Substitutions in a minibinder against a bacterial YbaK domain protein

The target is a bacterial YbaK/aminoacyl-tRNA synthetase-associated domain-containing protein.

Target sequence: MSAKMDEQALLALLRELAIDSQRVEHPAIASIEEYYAQGIELPDQGIKNLFLRNRKGTRHYLVLLDERKEADLPGIAEQIGESRLSFASVERLREYLGVELGCVTPFALVNDPQHRVEVLLDDAIRQDQLLGFHPLVNTATECIRYADLLAFLAHTGHEPRLIRA

Starting minibinder: QRRRFPSPRLRELLRRILREVLSAQADSAEDIEAALQQFGVPPEDFLRFLEEEPGEDPEARRVLRILRN

Modelled complex:
Amino acid sequence: MSAKMDEQALLALLRELAIDSQRVEHPAIASIEEYYAQGIELPDQGIKNLFLRNRKGTRHYLVLLDERKEADLPGIAEQIGESRLSFASVERLREYLGVELGCVTPFALVNDPQHRVEVLLDDAIRQDQLLGFHPLVNTATECIRYADLLAFLAHTGHEPRLIRA
Amino acid sequence: QRRRFPSPRLRELLRRILREVLSAQADSAEDIEAALQQFGVPPEDFLRFLEEEPGEDPEARRVLRILRN
């Protein structure tokens, strides 16, 4: 198991990068209905984080889109030159992002210094609203500006590709 | 204690998840389970949802068959 950044170290990094996050603490979600309704209760645009792989499992993608959308995975695959996109397993989550289920987040890209994960950012994300992401735990959400997400990704070396999800 | 029979709202959320599973063109139990894991859906809850849907959708029946095997 490779070393992982913990929540405290992540929050210190956000301060170092001058990312002014708004923290919301909450219980872990207990039901599917609560999971999909939670975005209404936060001061943010709820973001769905999909960790995908190509057919062969040789390339991995983190797709960010509005949680209320249904991702057009065949359309995304066509845009990025893949024949098909599939959801990556929990074992791949651990290997490539160093996180467990329930904690998929672009903040985990600090664990990908070799840039094995490519970031795909939906062009429909509202840039005038805060974006909420788990800070490596599922009992809190850090709400940041769109420009702060881009600054974080620039820091980790994961220049996002804009796509229509 | 077993989960309650899904409400109309929960059923609509599960239909959205089904459409995203189908969008991924999942053709094995492993692929379907990986998707359900990322959506936080226990496979047995999804199976119950599929078994209780009206039975005309061949894609839903295909997914059900894959998960049962």

All structures and outcomes here are computed predictions, and none comes from a binding experiment.

The first design combines A26→D, D31→E and Q37→Y. Binder A26, in a loop, has no lasting contact; in helix 2, D31 forms a salt bridge with target R53 and Q37 rests against target L101. The design ranks better and becomes the current lead. D26 adds a hydrogen bond to target S86, while E31 and Y37 keep their predecessors' partners. Two salt bridges disappear, binder R16 to target E70 and binder D27 to target R84. The new hydrogen bond or the larger side chains may help, but their shares cannot be separated.

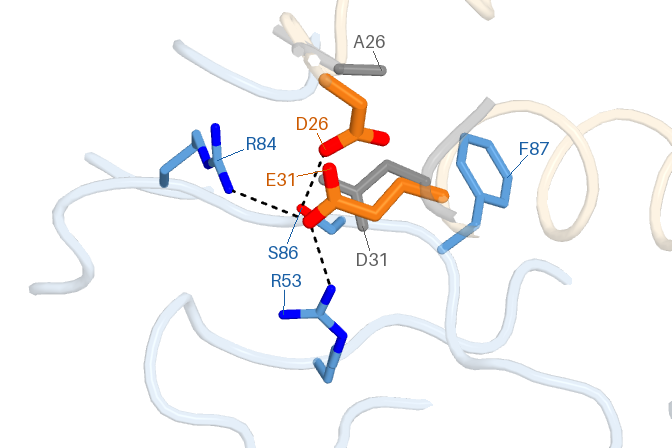
D31→E and A26→D near target R53, R84, S86 and F87, with old side chains gray, new ones orange and target residues blue. In every panel, a dashed line is a polar contact in that particular model; some don't hold up in repeat predictions, and the text doesn't count them.

P42→K replaces a binder loop proline that lies against target S31. The ranking is about the same, and the substitution is not kept. The lysine finds no regular partner, suggesting that the proline's contact matters little.

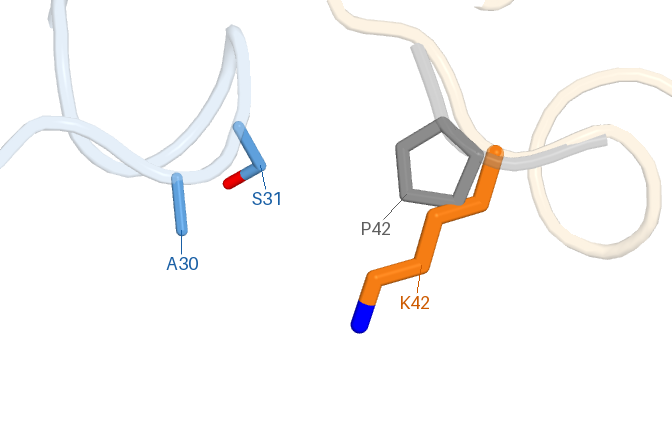
P42→K near target A30 and S31.

Next, Q25→E accompanies two reversions, E31→D and Y37→Q. Binder Q25 hydrogen-bonds through its backbone to target R84, E31 pairs with target R53, and Y37 touches target L101. This design ranks worse. All three interactions survive, so the contacts do not explain the drop. The longer acid at 31 or the ring at 37 may fit better, though the added charge at 25 could also be responsible.

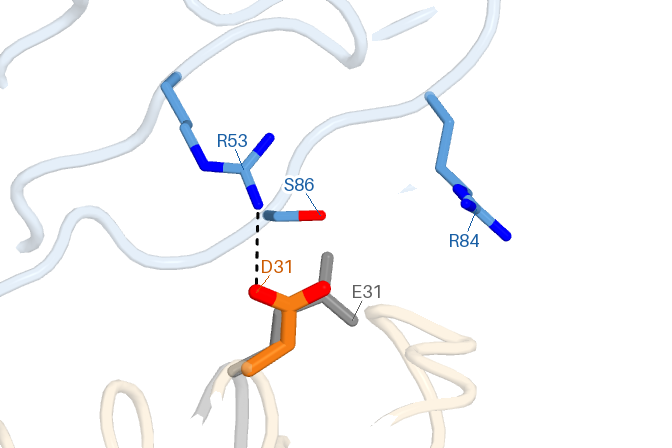
E31→D beside target R53, R84 and S86.

R16→E reverses a charge in binder helix 1, where the arginine lies against target E70 and near the similarly positive target K48. The result ranks worse. E16 only grazes E70, and binder Q38 loses its packing with target F87. Any benefit of an acid near K48 is probably outweighed by poorer contact with E70 and repulsion from it.

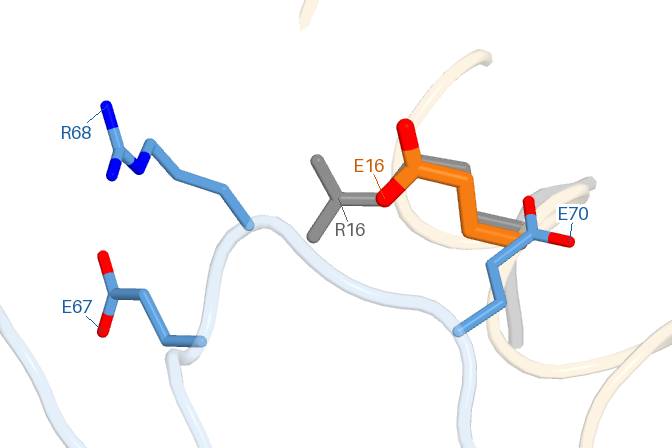
R16→E beside target E67, R68 and E70.

In binder helix 3, D45→E lengthens a residue that has no consistent contact. The ranking is essentially unchanged, and D45 stays. The glutamate comes near target E33, another acid, so the extra reach appears to offer nothing useful.

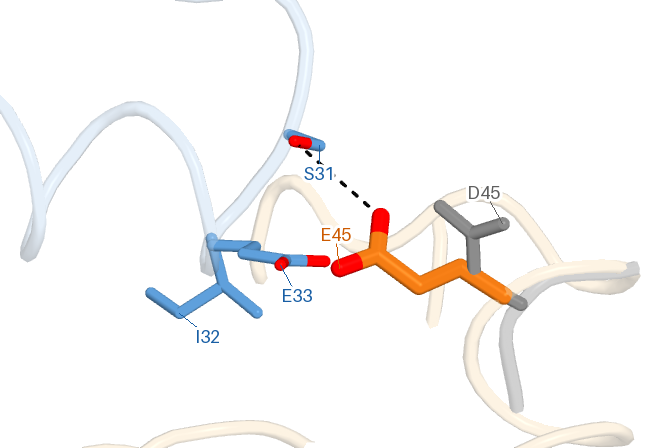
D45→E near target S31, I32 and E33.

R3→K, S23→F and F39→Y come together. Binder R3 touches target E33, S23 in helix 1 hydrogen-bonds to the backbone of target A71 and L73, and F39 in helix 2 sits against target L50 and F87. The combination ranks worse than the current lead. K3 scarcely reaches E33, which binder F5 now contacts. F23 merely brushes target residues 71 to 74, while Y39 keeps both partners. Losing the serine's hydrogen bonds is a plausible cost, though any of the three could contribute.

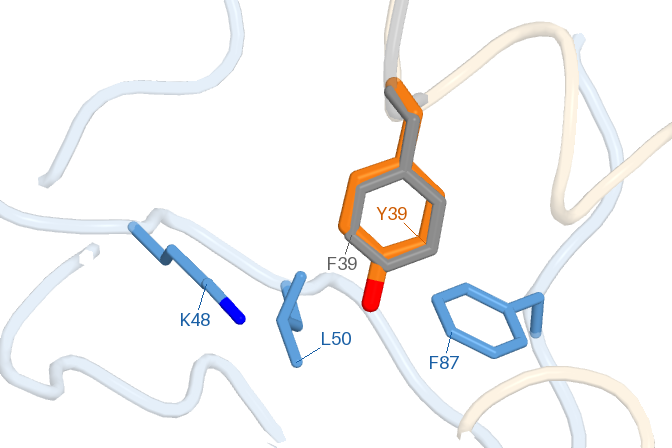
F39→Y among target K48, L50 and F87.

Another design carries R3→L, R9→Y and A24→P. Binder R3 meets target E33, while R9 and A24 in helix 1 meet target Y36 and F87, respectively. It ranks far worse. None of the new residues holds a contact, and the binder settles in a different position. Its Y37 now reaches target V90 and G102 and its Q38 reaches target V104, but S23 loses its hydrogen bond to target L73. Proline lacks the backbone NH that a helix uses and may distort the end of helix 1, although it is not tested alone.

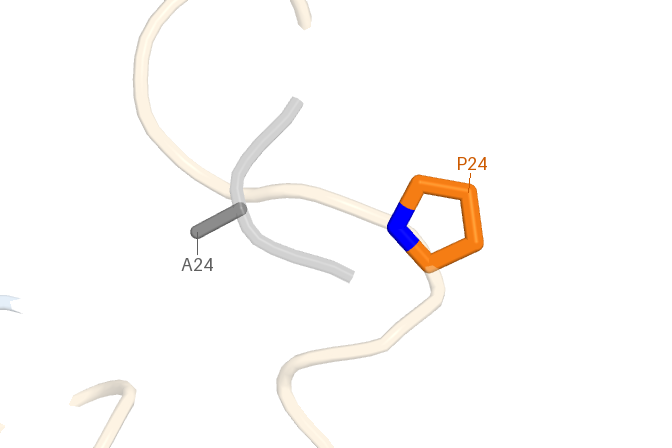
A24→P, with the old binder laid onto the new pose and no target residue close enough to draw.

G40→L adds a side chain in the loop after binder helix 2, where glycine only skims target A30, S31 and I32. The design ranks better and takes over as the current lead. L40 nestles against S31 and forms a backbone-to-backbone hydrogen bond with I32. Leucine probably covers surface that glycine leaves open, and its more restricted backbone may steady the hydrogen bond.

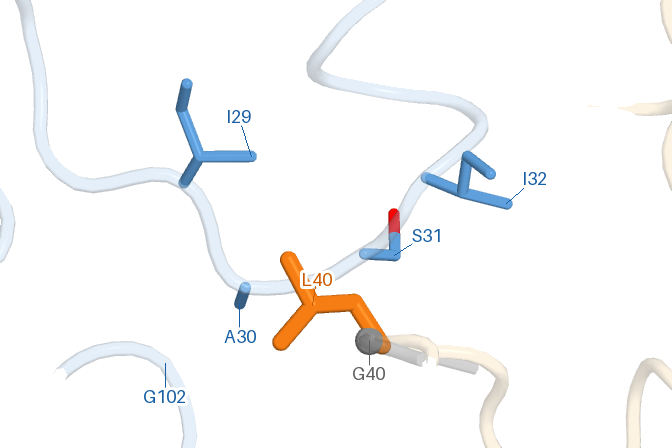
G40→L beside target I29, A30, S31, I32 and G102.

L14→H and E20→Q, both in helix 1, are joined by P42→K. Binder L14 has no persistent contact, and P42 touches target S31. E20 forms a salt bridge with target K48, lies against target E70 and A71, and hydrogen-bonds to the A71 backbone. Together they rank better, and all three pass into the current lead. Q20 gives up the salt bridge but retains the other interactions, H14 lightly touches target I32, and K42 has no partner. Binder S23 gains packing with target L73, while binder R3 loses a salt bridge to target E33. Since P42→K alone made little difference earlier, the helix substitutions are the likelier source, perhaps through removing a negative charge beside E70.

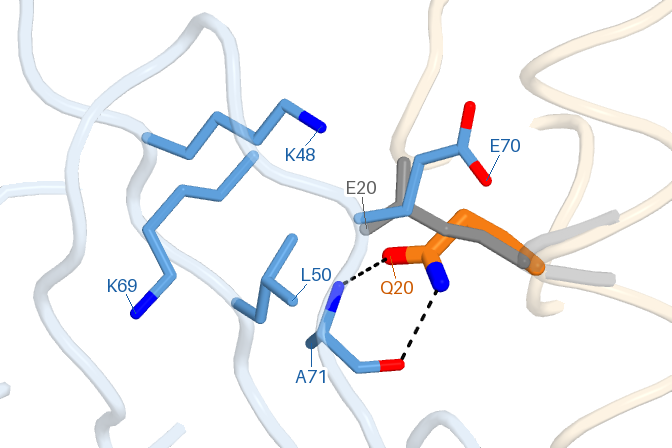
E20→Q among target K48, L50, K69, E70 and A71.

Q38→L alters a helix 2 residue that hydrogen-bonds to the backbone of target F51 and A88 and fits against target F51 and F87. This single substitution ranks far worse, and no reliable binding arrangement is predicted. Leucine is similar in size, but its side chain cannot form hydrogen bonds. The glutamine amide likely anchors the helix by satisfying backbone groups in an otherwise nonpolar patch.

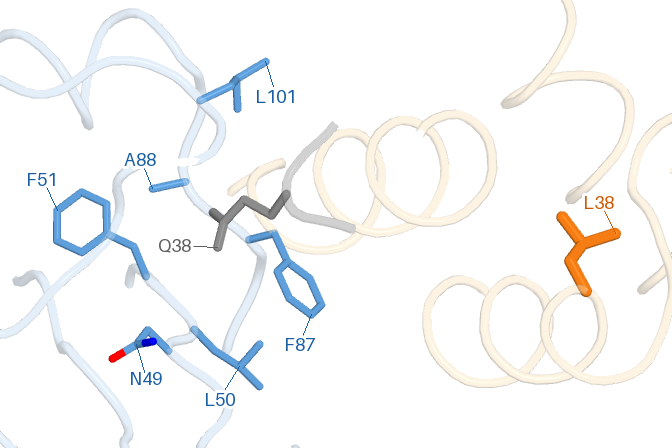
Q38→L, laid onto the earlier design's pose, near target N49, L50, F51, F87, A88 and L101.

R9→V, A34→G and Y37→L change the binder residues that touch target Y36, F87 and L101, respectively. The design ranks far worse. V9 loses its contact, G34 only brushes target A88, and L37 still meets L101. Binder S23 also loses both its hydrogen bond and its packing with target L73. Glycine removes a methyl group from F87 and may loosen helix 2, but the damage cannot be assigned to one substitution.

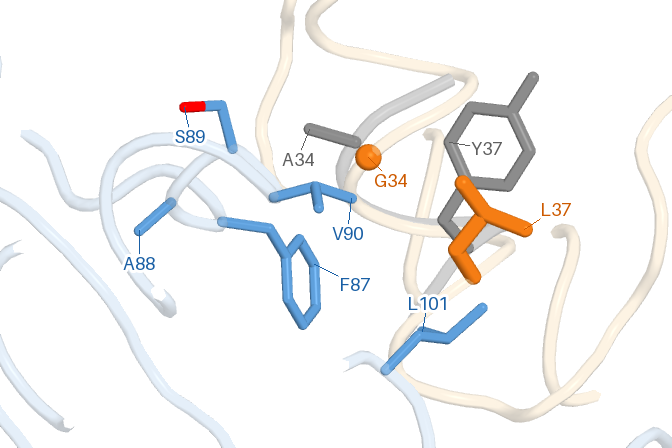
Y37→L and A34→G near target F87, A88, S89, V90 and L101.

R19→F, Y37→F and L40→F introduce three phenylalanines. Binder R19, in helix 1, lies along target E70 and forms a salt bridge with it. Y37 touches target L101, and L40 covers target I29, A30 and S31. The trio ranks worse. F19 still touches E70 but cannot pair with its charge, and F37 keeps L101. F40 retains S31 and the backbone bond to target I32, trading I29 and A30 for target G102. The missing salt bridge or the altered loop fit could account for the decline.

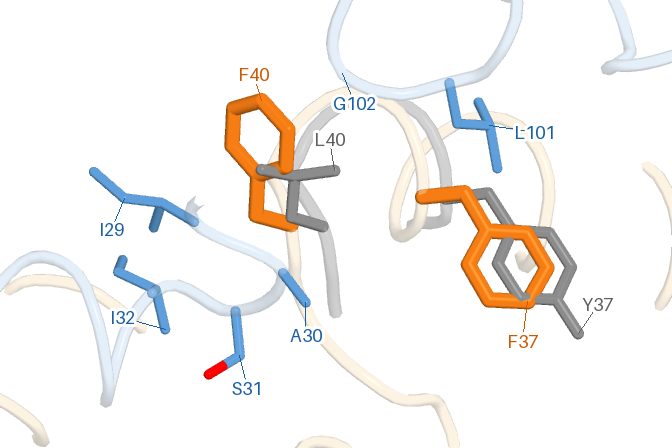
L40→F and Y37→F near target I29, A30, S31, I32, L101 and G102.

F39→Y is now tried alone, adding a hydroxyl to the binder ring that contacts target L50 and F87. It ranks worse. Y39 keeps both and also reaches target K48, but binder S23 loses its hold on target L73. The hydroxyl may be awkward to accommodate in this nonpolar spot, nudging the binder out of place.

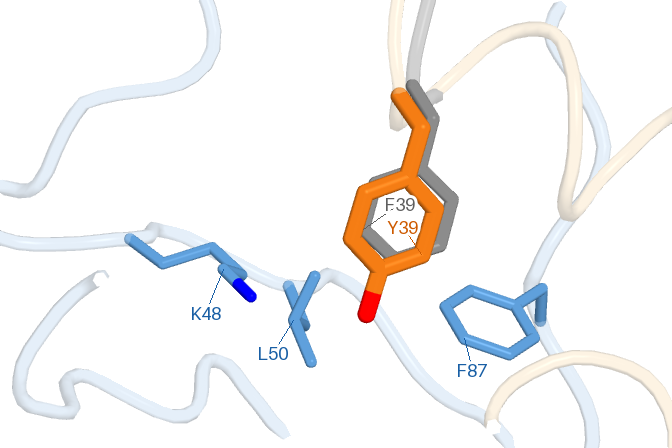
F39→Y on its own, beside target K48, L50 and F87.

A35→S puts a hydroxyl on a small helix 2 residue facing target F87. The design ranks worse than the current lead. Serine still touches F87, while the hydrogen bond from binder S23 to target L73 disappears. A polar group probably suits the aromatic surface less well, and serine is also a poorer helix former than alanine.

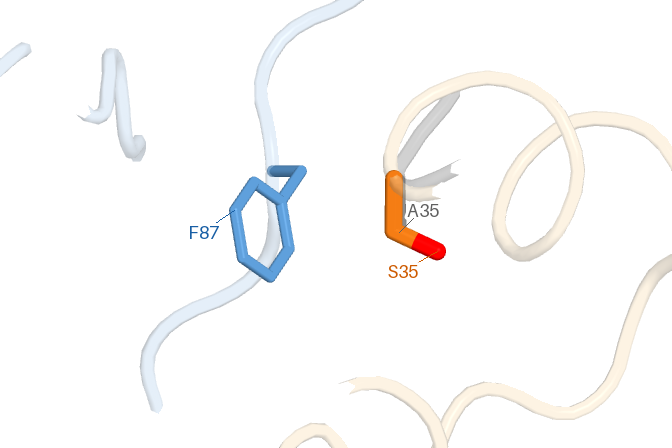
A35→S against target F87.

With R16→L, the charge at binder position 16 is removed. In the current lead, this arginine hydrogen-bonds to the backbone of target E67 and R68, lies against target R68 and E70, and forms a salt bridge with E70, despite sitting near target K48. The substitution ranks worse. L16 keeps only the contact with E70, and the binder moves. Binder R4 picks up target L42 and D44, and binder E31 pairs with target R84, but binder R9 and S23 lose their packing with target Y36 and L73. Arginine's polar interactions apparently help hold helix 1 in place.

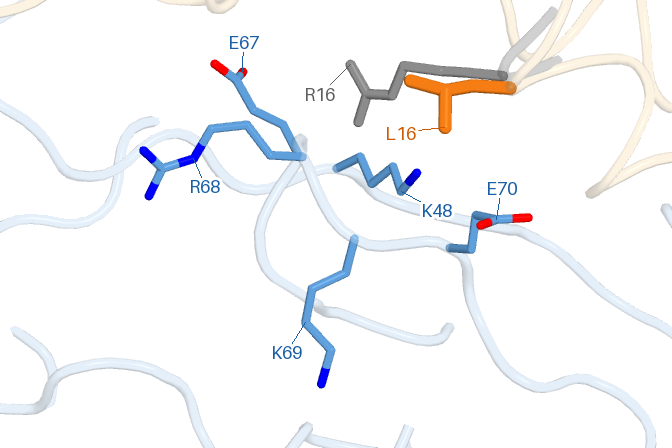
R16→L near target K48, E67, R68, K69 and E70.

R16→M is combined with A35→S and Y37→N. Binder R16 engages target E67, R68 and E70, A35 faces target F87, and Y37 meets target L101. This design ranks worse. M16 retains only its packing with E70, while S35 and N37 keep the same partners. The result agrees with the earlier costs of replacing R16 and A35, and leaves the effect of N37 unresolved.

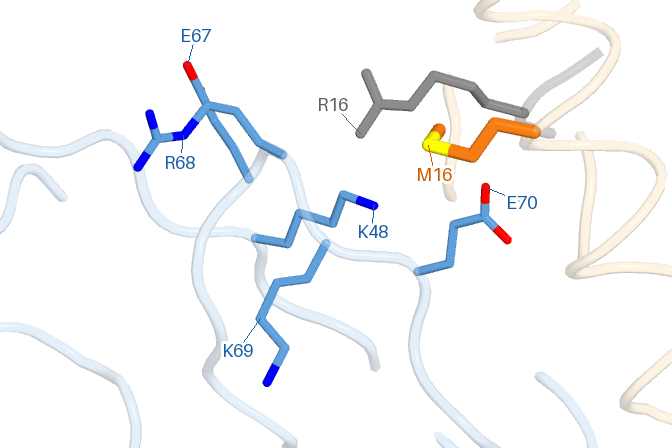
R16→M near target K48, E67, R68, K69 and E70.

The best design overall carries L14→H, E20→Q, A26→D, D31→E, Q37→Y, G40→L and P42→K. It ranks far better than the start, and its interface is predicted with confidence.

Final sequence: QRRRFPSPRLRELHRRILRQVLSAQDDSAEEIEAALYQFLVKPEDFLRFLEEEPGEDPEARRVLRILRN

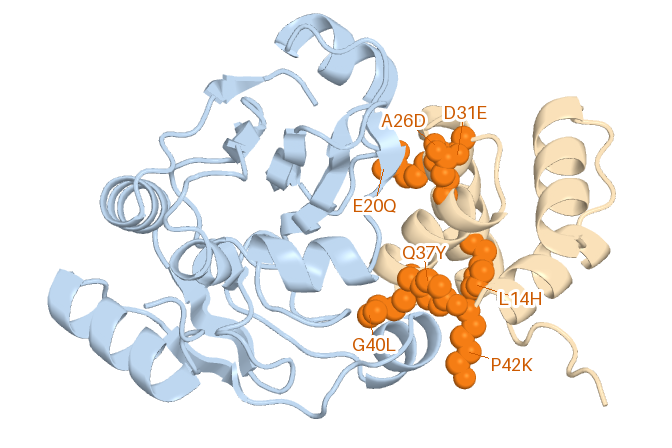
The whole final complex, with the target pale blue, the binder pale orange and side chains that differ from the start as orange spheres.

Against this target, the predictions favor a helix that fits closely over target L50, F51 and F87. They most clearly favor glutamine at binder position 38, bonding to the backbone of target F51 and A88, supported by alanine at 35 and phenylalanine at 39. Leucine at 40 suits the target's I29 to I32 stretch, and arginine at 16 suits its E67 to E70 loop.

On evidence from combined substitutions, the predictions also favor binder R19 and Q20 beside target E70, S23 against the target L73 backbone, and D26 and E31 toward target S86 and R53. The same tentative support applies to binder R9 on target Y36, A34 on target F87 and Y37 on target L101. They disfavor leucine at 38, added hydroxyls at 35 or 39, and acidic or nonpolar replacements at 16. Proline at 24 and glycine at 34 are also suspect, while positions 42 and 45 appear indifferent to the substitutions tried.